# Designing a minibinder against an ArnR1-like winged helix-turn-helix domain

The target is an ArnR1-like winged helix-turn-helix domain-containing protein from Bacillaceae.

Target sequence: MSTLVEKKVNNVLNIVNSEGNIKRSHLTSVVKERKDMYFTSIFSLDDLVELVVIKGLLEKNNDILSITEKGKKFVERA

Starting binder sequence: SNLTLRELFRDLLEELETQPEEILRLARKHPAIDLGMVRRFFANLLREIRELKRRAREAGDRELERRAAELERRAAREQRRVIREHREIRRAAQ

Computed backbone of the complex, before any changes:
Amino acid sequence: MSTLVEKKVNNVLNIVNSEGNIKRSHLTSVVKERKDMYFTSIFSLDDLVELVVIKGLLEKNNDILSITEKGKKFVERA
Amino acid sequence: SNLTLRELFRDLLEELETQPEEILRLARKHPAIDLGMVRRFFANLLREIRELKRRAREAGDRELERRAAELERRAAREQRRVIREHREIRRAAQ
């Protein structure tokens, strides 16, 4: 995963981790409000979230996203 | 020169150099990495490269404009390759 994509993944994971869990629509709102961070990538936010769920960095339960232990380790090493 | 535009160029180049193989690697194990995601990735990448090319032209940065045009051509070739390989992965999985 490229450095740019990795930074955007870290930003998304940190938001989810700080909230404990987060509704998908709330994550979208937070990303739109945070102009001082890299949130967008060549992947859309929807595709990026799907990728990080596939990689096991986030869990998705209905519309609720939460960070996994693997996700916590990912952001600690960044 | 415009350092923000040159930073964008480096970022787009890195995306092109790394993400196609990662997408293909994940697609071999995960049906959710479908052709739609591949197509969206490249549509977005090409749109950003074309915008970079336009902004470089407007800024008078001829070298960056030329490099962005080269990156655009490279991305288009990669798009065709990755779509072809993704289809092969799906066919082999049937």

All structures here are computed, and every statement about binding is a prediction drawn from a modeled interface rather than a measurement.

## Charged side chains on binder helices 1 and 2

Step 1 makes the substitution R40E in helix 2 of the starting binder, our first baseline. In its presence, predicted binding to the target is greatly diminished. Binder R40 forms a salt bridge with D47, on a target helix, whereas the variant has no reliably modeled bound position. Glutamate presumably replaces an attraction with a repulsion between like charges. We keep R40.

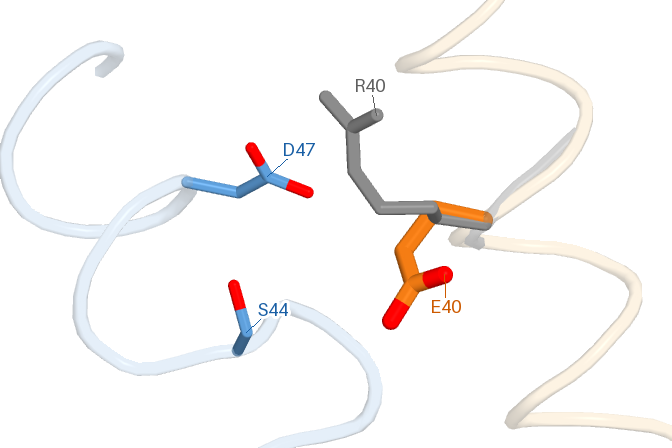
R40E overlaid on the earlier design's pose near target S44 and D47, with the old side chain gray, the new one orange and target residues blue. Here and below, any dashes link polar atoms that lie close in one sampled model; a bond that most other predictions lack is treated as absent in the text.

Step 2 is E48R, further along helix 2. The thing to know about this substitution is that it sharply weakens the predicted interaction. Binder E48 only grazes I42 in a target loop, yet with arginine the complex cannot be modeled with confidence. So light a contact does not explain so large an effect, and the baseline is unchanged.

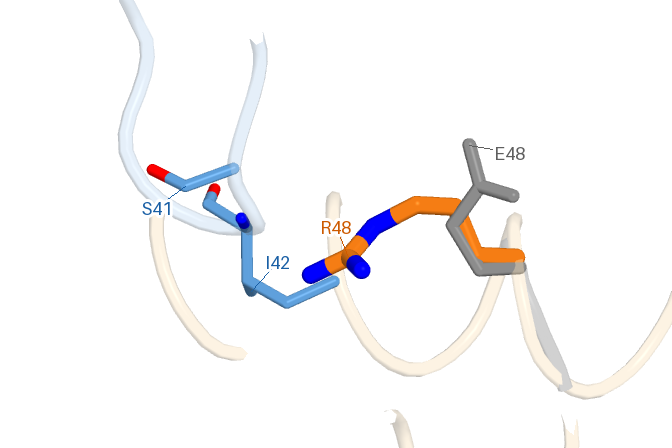
E48R overlaid on the earlier design's pose, with target S41 and I42.

Step 3 tries E15M in helix 1. This variant may well bind far less tightly than the baseline, according to the prediction. Binder E15 rests against target L4 and I42, hydrophobic neighbors that might be expected to welcome methionine. No dependable binding arrangement emerges, however, and the contacts leave the reason open. The substitution is set aside.

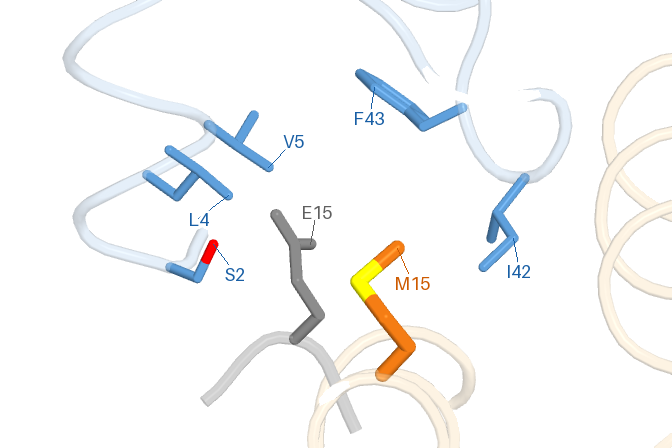
E15M with target S2, L4, V5, I42 and F43.

Step 4 is R40K, which is predicted to be strongly detrimental to binding. Lysine keeps the positive charge that binder R40 presents to target D47, but the variant's placement becomes uncertain. Together with R40E, this suggests that charge is not enough: the salt bridge may need arginine's longer reach and flat, hydrogen-bonding guanidinium group. R40 stays.

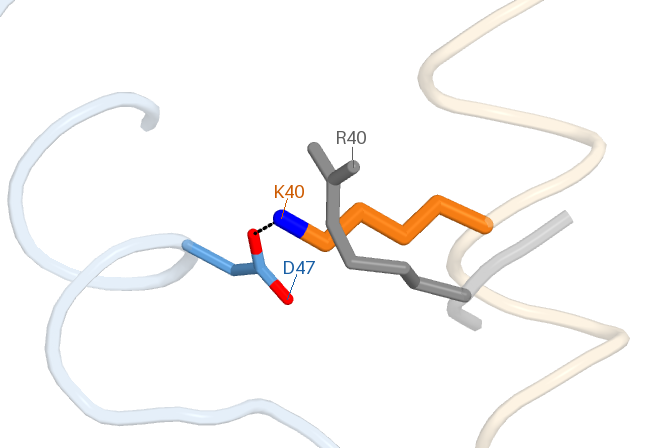
R40K with target D47.

## Hydrophobic packing around target I42 and F43

Step 5 introduces I23L in helix 1. With this substitution, binding appears enhanced in the model. Both isoleucine and leucine lie against target F43, and elsewhere binder E22 gains packing against target K55. The two side chains are isomers, so the benefit probably comes from shape. Leucine branches further from the backbone, which suits a helix and may fit the aromatic ring better. I23L enters the baseline.

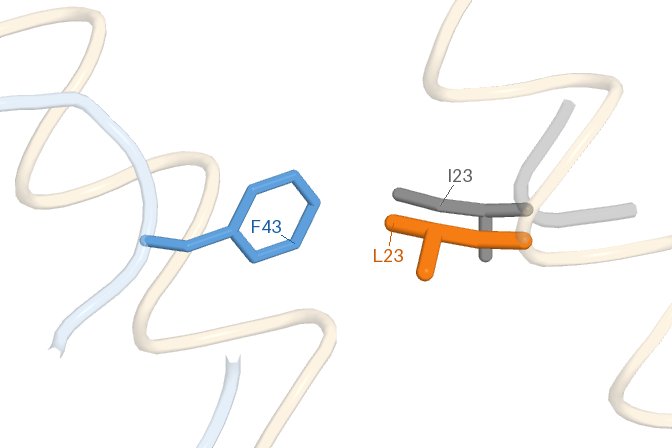
I23L with target F43.

Step 6 is F41M in helix 2, and the point to note is that it strengthens the predicted interaction. Methionine contacts target I42 and F43, just as phenylalanine does. Around it the interface shifts. Binder Q19 now reaches target I42, while binder E48 loses touch with that residue, and binder E15 gives up both its packing and its backbone hydrogen bond with target V5.

A flexible side chain plausibly lets the surfaces settle together better than a rigid ring does. Notice that a design can improve while shedding contacts. The baseline now carries I23L and F41M.

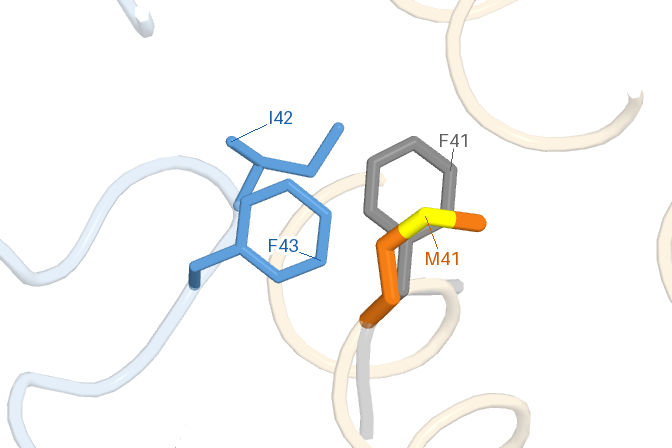
F41M with target I42 and F43.

## Binder side chains facing target V5 and I42

Step 7 makes Q19S in helix 1. The modeled variant may well bind much more weakly than the baseline. Binder Q19 sits against target V5 and I42, and with serine there is no convincing model of the complex. Serine is probably too short to span this part of the interface, so we retain glutamine.

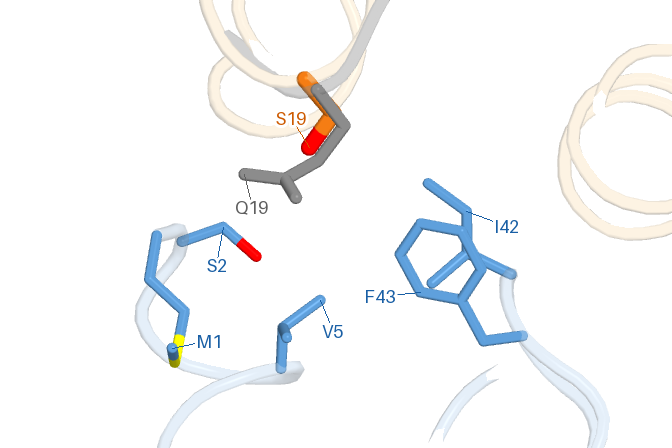
Q19S overlaid on the earlier design's pose, with target M1, S2, V5, I42 and F43.

Step 8 tries Q19E, which is expected to be highly detrimental relative to the baseline. Glutamate has nearly the shape of the glutamine that touches target V5 and I42, yet the binder no longer docks reliably. The added charge is the likely cause. It lies about one helical turn from binder E15, and neighboring carboxylates may be hard to accommodate against a largely hydrophobic patch. The baseline stands.

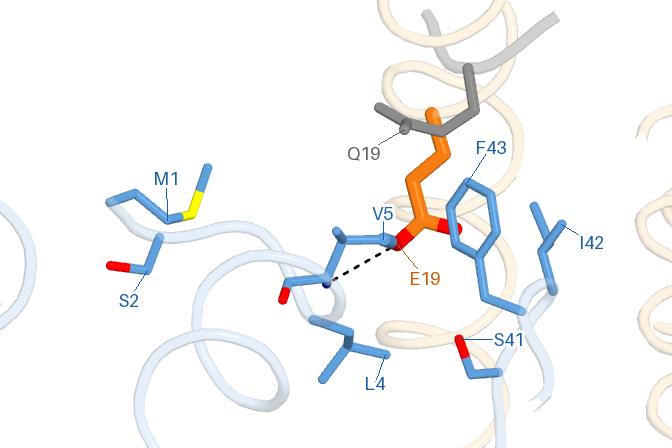
Q19E with target M1, S2, L4, V5, S41, I42 and F43.

Step 9 is L45I in helix 2. In its presence, predicted binding is diminished. Binder L45 only brushes target I42, and isoleucine makes fuller contact. Binder L26 also gains packing with target K55, and binder I33 with target L51. Against this, binder E14 loses its packing with target S2, binder E15 loses its hydrogen bond to the same serine, and binder A32 parts from target E50.

One reading is that branching close to the backbone nudges the binder into a less favorable position overall. More contact at the substituted site does not guarantee a better interface, and we keep L45.

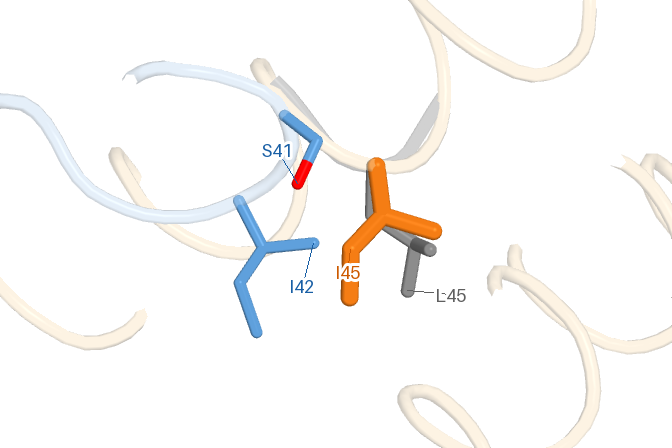
L45I with target S41 and I42.

## Binder helix 1 and the target's N-terminus

Step 10 combines E15M and Q19E. What matters about this pair is that it strengthens the predicted interaction. In the baseline, binder E15 hydrogen-bonds to target S2 and lies against L4 and I42. M15 gives up that bond, keeps both hydrophobic contacts and adds target S41.

Binder E19 retains glutamine's contacts with target V5 and I42 and extends them to S2 and F43. It also hydrogen-bonds to both the side chain and the backbone of S2. Nearby, binder T18 gains contact with target M1 and S2.

Each substitution fares badly when tried singly, although E15M is tested that way only on the starting design. The clean comparison is with step 8, from which this variant differs only by M15. A reasonable inference is that methionine removes a competing negative charge while glutamate 19 takes over the bonding to target S2. The value of a side chain depends on its neighbors, and both substitutions join I23L and F41M in the baseline.

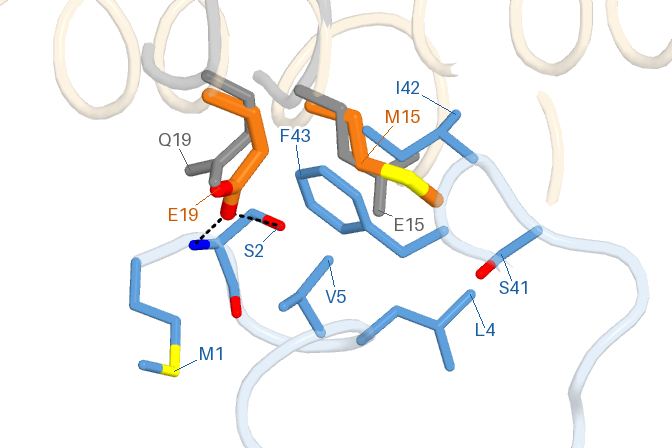
E15M and Q19E with target M1, S2, L4, V5, S41, I42 and F43.

Step 11 makes M15F. This variant is predicted to bind far less tightly than the baseline. Binder M15 fits among target L4, S41 and I42, whereas phenylalanine leaves the complex without a trustworthy model. Both residues are hydrophobic, so the likely difficulty is fitting a broad, rigid ring where a slender chain lies. M15 is retained.

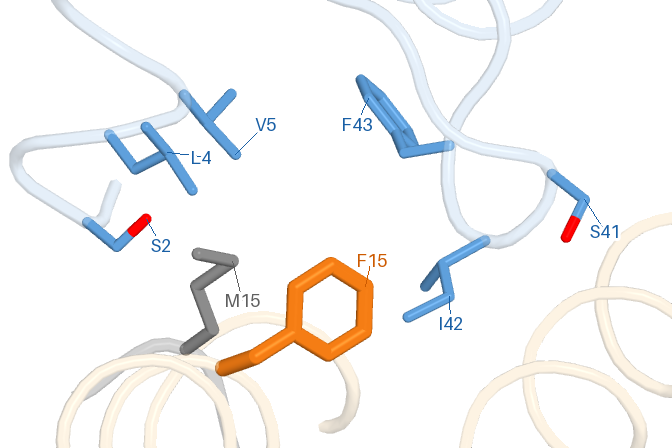
M15F with target S2, L4, V5, S41, I42 and F43.

## Polar contacts with target K55, S2 and T3

Step 12 is E22D in helix 1, predicted to be severely detrimental to binding. Binder E22 forms a salt bridge with K55 on a target helix, and with aspartate the bound arrangement is unresolved. The charge is the same, but the side chain is one methylene shorter and may not reach the lysine. We keep E22.

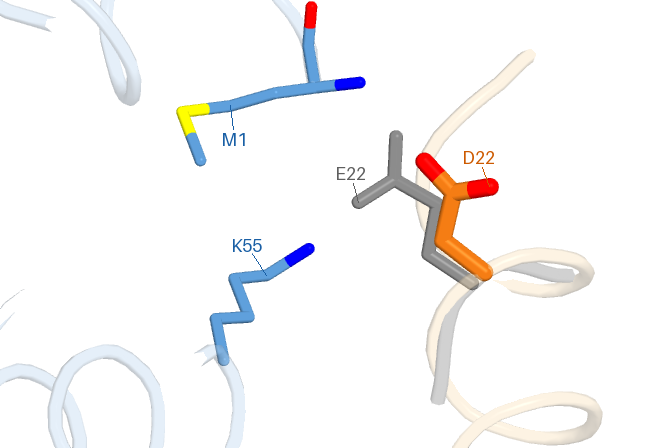
E22D overlaid on the earlier design's pose, with target M1 and K55.

Step 13 introduces E19I. With it, binding appears greatly diminished in the model. Binder E19 hydrogen-bonds to target S2 while lying against V5, I42 and F43, and the isoleucine variant finds no secure placement. Isoleucine might suit the hydrophobic neighbors, but its side chain cannot hydrogen-bond, which probably costs the anchor at S2. E19 remains.

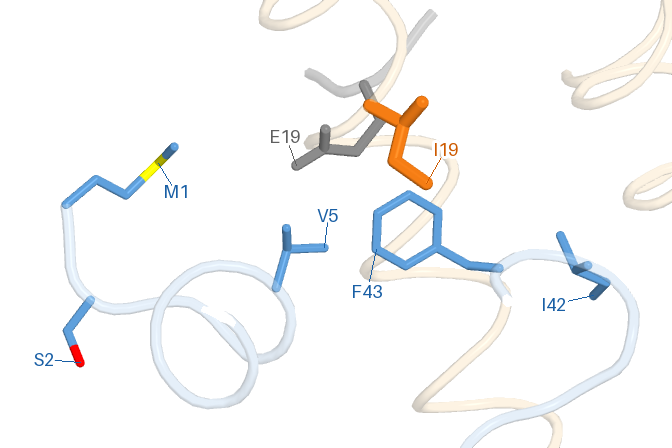
E19I with target M1, S2, V5, I42 and F43.

Step 14 pairs E14L with E22F, both in helix 1. The thing to know is that together they greatly weaken the predicted interaction. In the baseline, binder E14 touches target S2 and hydrogen-bonds to the side chain and backbone of T3, while binder E22 pairs with target K55. Neither replacement can make those polar bonds, and no credible complex is obtained. Either loss could be responsible, since neither substitution is tested alone. Both glutamates stay.

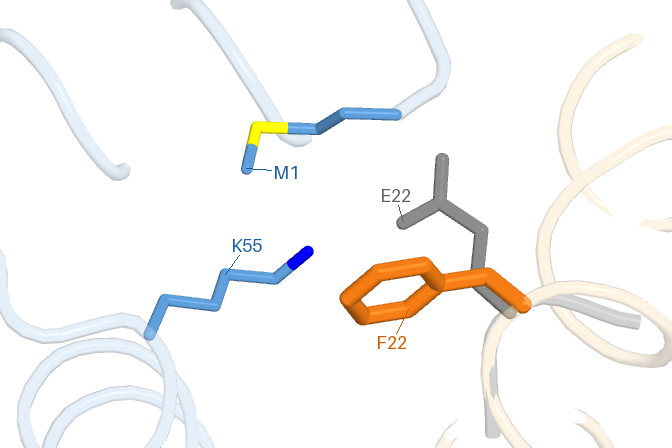
E22F overlaid on the earlier design's pose, with target M1 and K55.

Step 15 is E19D. By prediction, this variant may well hold the target much less tightly than the baseline. Aspartate preserves the carboxylate that binder E19 offers to target S2, but the binder's position becomes uncertain. The shorter side chain probably cannot both reach S2 and cover target V5, I42 and F43. The baseline is unchanged.

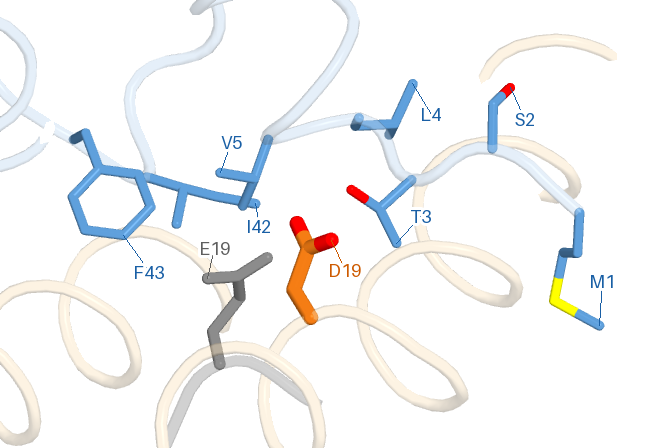
E19D with target M1, S2, T3, L4, V5, I42 and F43.

## The binder surface around target F43

Step 16 combines E19S with M41F, a pair expected to be very detrimental to binding. Binder E19 and M41 both contact target I42 and F43, with E19 also bonding to S2, and the double variant yields no reliable complex. Serine shortens one side chain, while phenylalanine reverses step 6. Earlier steps give grounds to suspect both, but this one cannot separate their effects. Neither is carried forward.

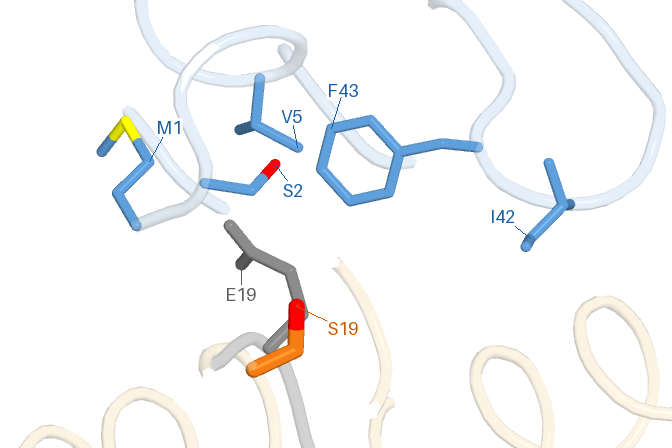
E19S with target M1, S2, V5, I42 and F43.

Step 17 makes L8I and L23Y in helix 1. In their presence, predicted binding is sharply diminished. Binder L8 has no consistent contact with the target, whereas binder L23 now nestles against target F43 and L51. The variant cannot be docked with confidence. Tyrosine may be too bulky and polar for that site, although an indirect effect of L8I on the binder's fold cannot be excluded. We keep both leucines.

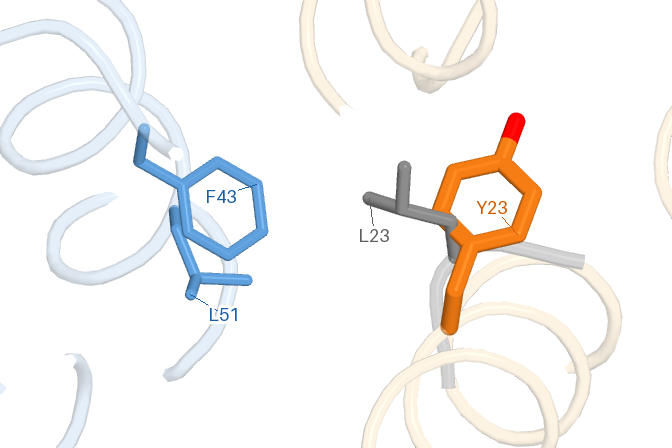
L23Y with target F43 and L51.

## The resulting design and the target's preferences

The best design overall is the baseline from step 10, carrying E15M, Q19E, I23L and F41M. It is predicted to bind far better than the starting design, and its interface is modeled with confidence.

Final binder sequence: SNLTLRELFRDLLEMLETEPEELLRLARKHPAIDLGMVRRMFANLLREIRELKRRAREAGDRELERRAAELERRAAREQRRVIREHREIRRAAQ

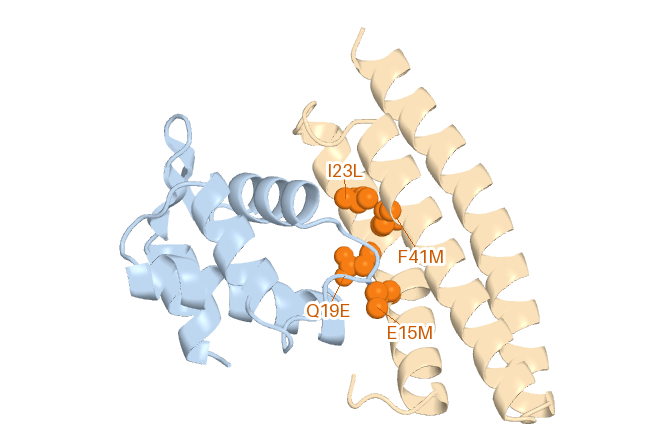
The whole final complex, with the target pale blue, the binder pale orange and the side chains that differ from the start as orange spheres.

The predictions favor slender, adaptable hydrophobic side chains around target L4, I42, F43 and L51: methionine at binder positions 15 and 41, and leucine at 23 and 45. Binder M37 against target D47, E50 and L51, N44 bonding to the backbone of target I42, and H30 and I33 against target I54 also contribute contacts, though no step tests alternatives there.

Around this center, the predictions favor long polar side chains. Binder R40 pairs with target D47, binder E22 with target K55, and binder E19 with target S2, the last being favored in the company of M15. Binder E14 adds hydrogen bonds to target T3, although its individual importance is not isolated.

The models argue against shortening the side chains at binder positions 19, 22 and 40, even when charge is preserved, and against reversing the charge at 40 or 48. They also disfavor phenylalanine at 15 or 41, isoleucine at 19, 23 or 45, and glutamate at both 15 and 19 together. This target appears to want flexible packing at the center, surrounded by polar groups long enough to reach their partners.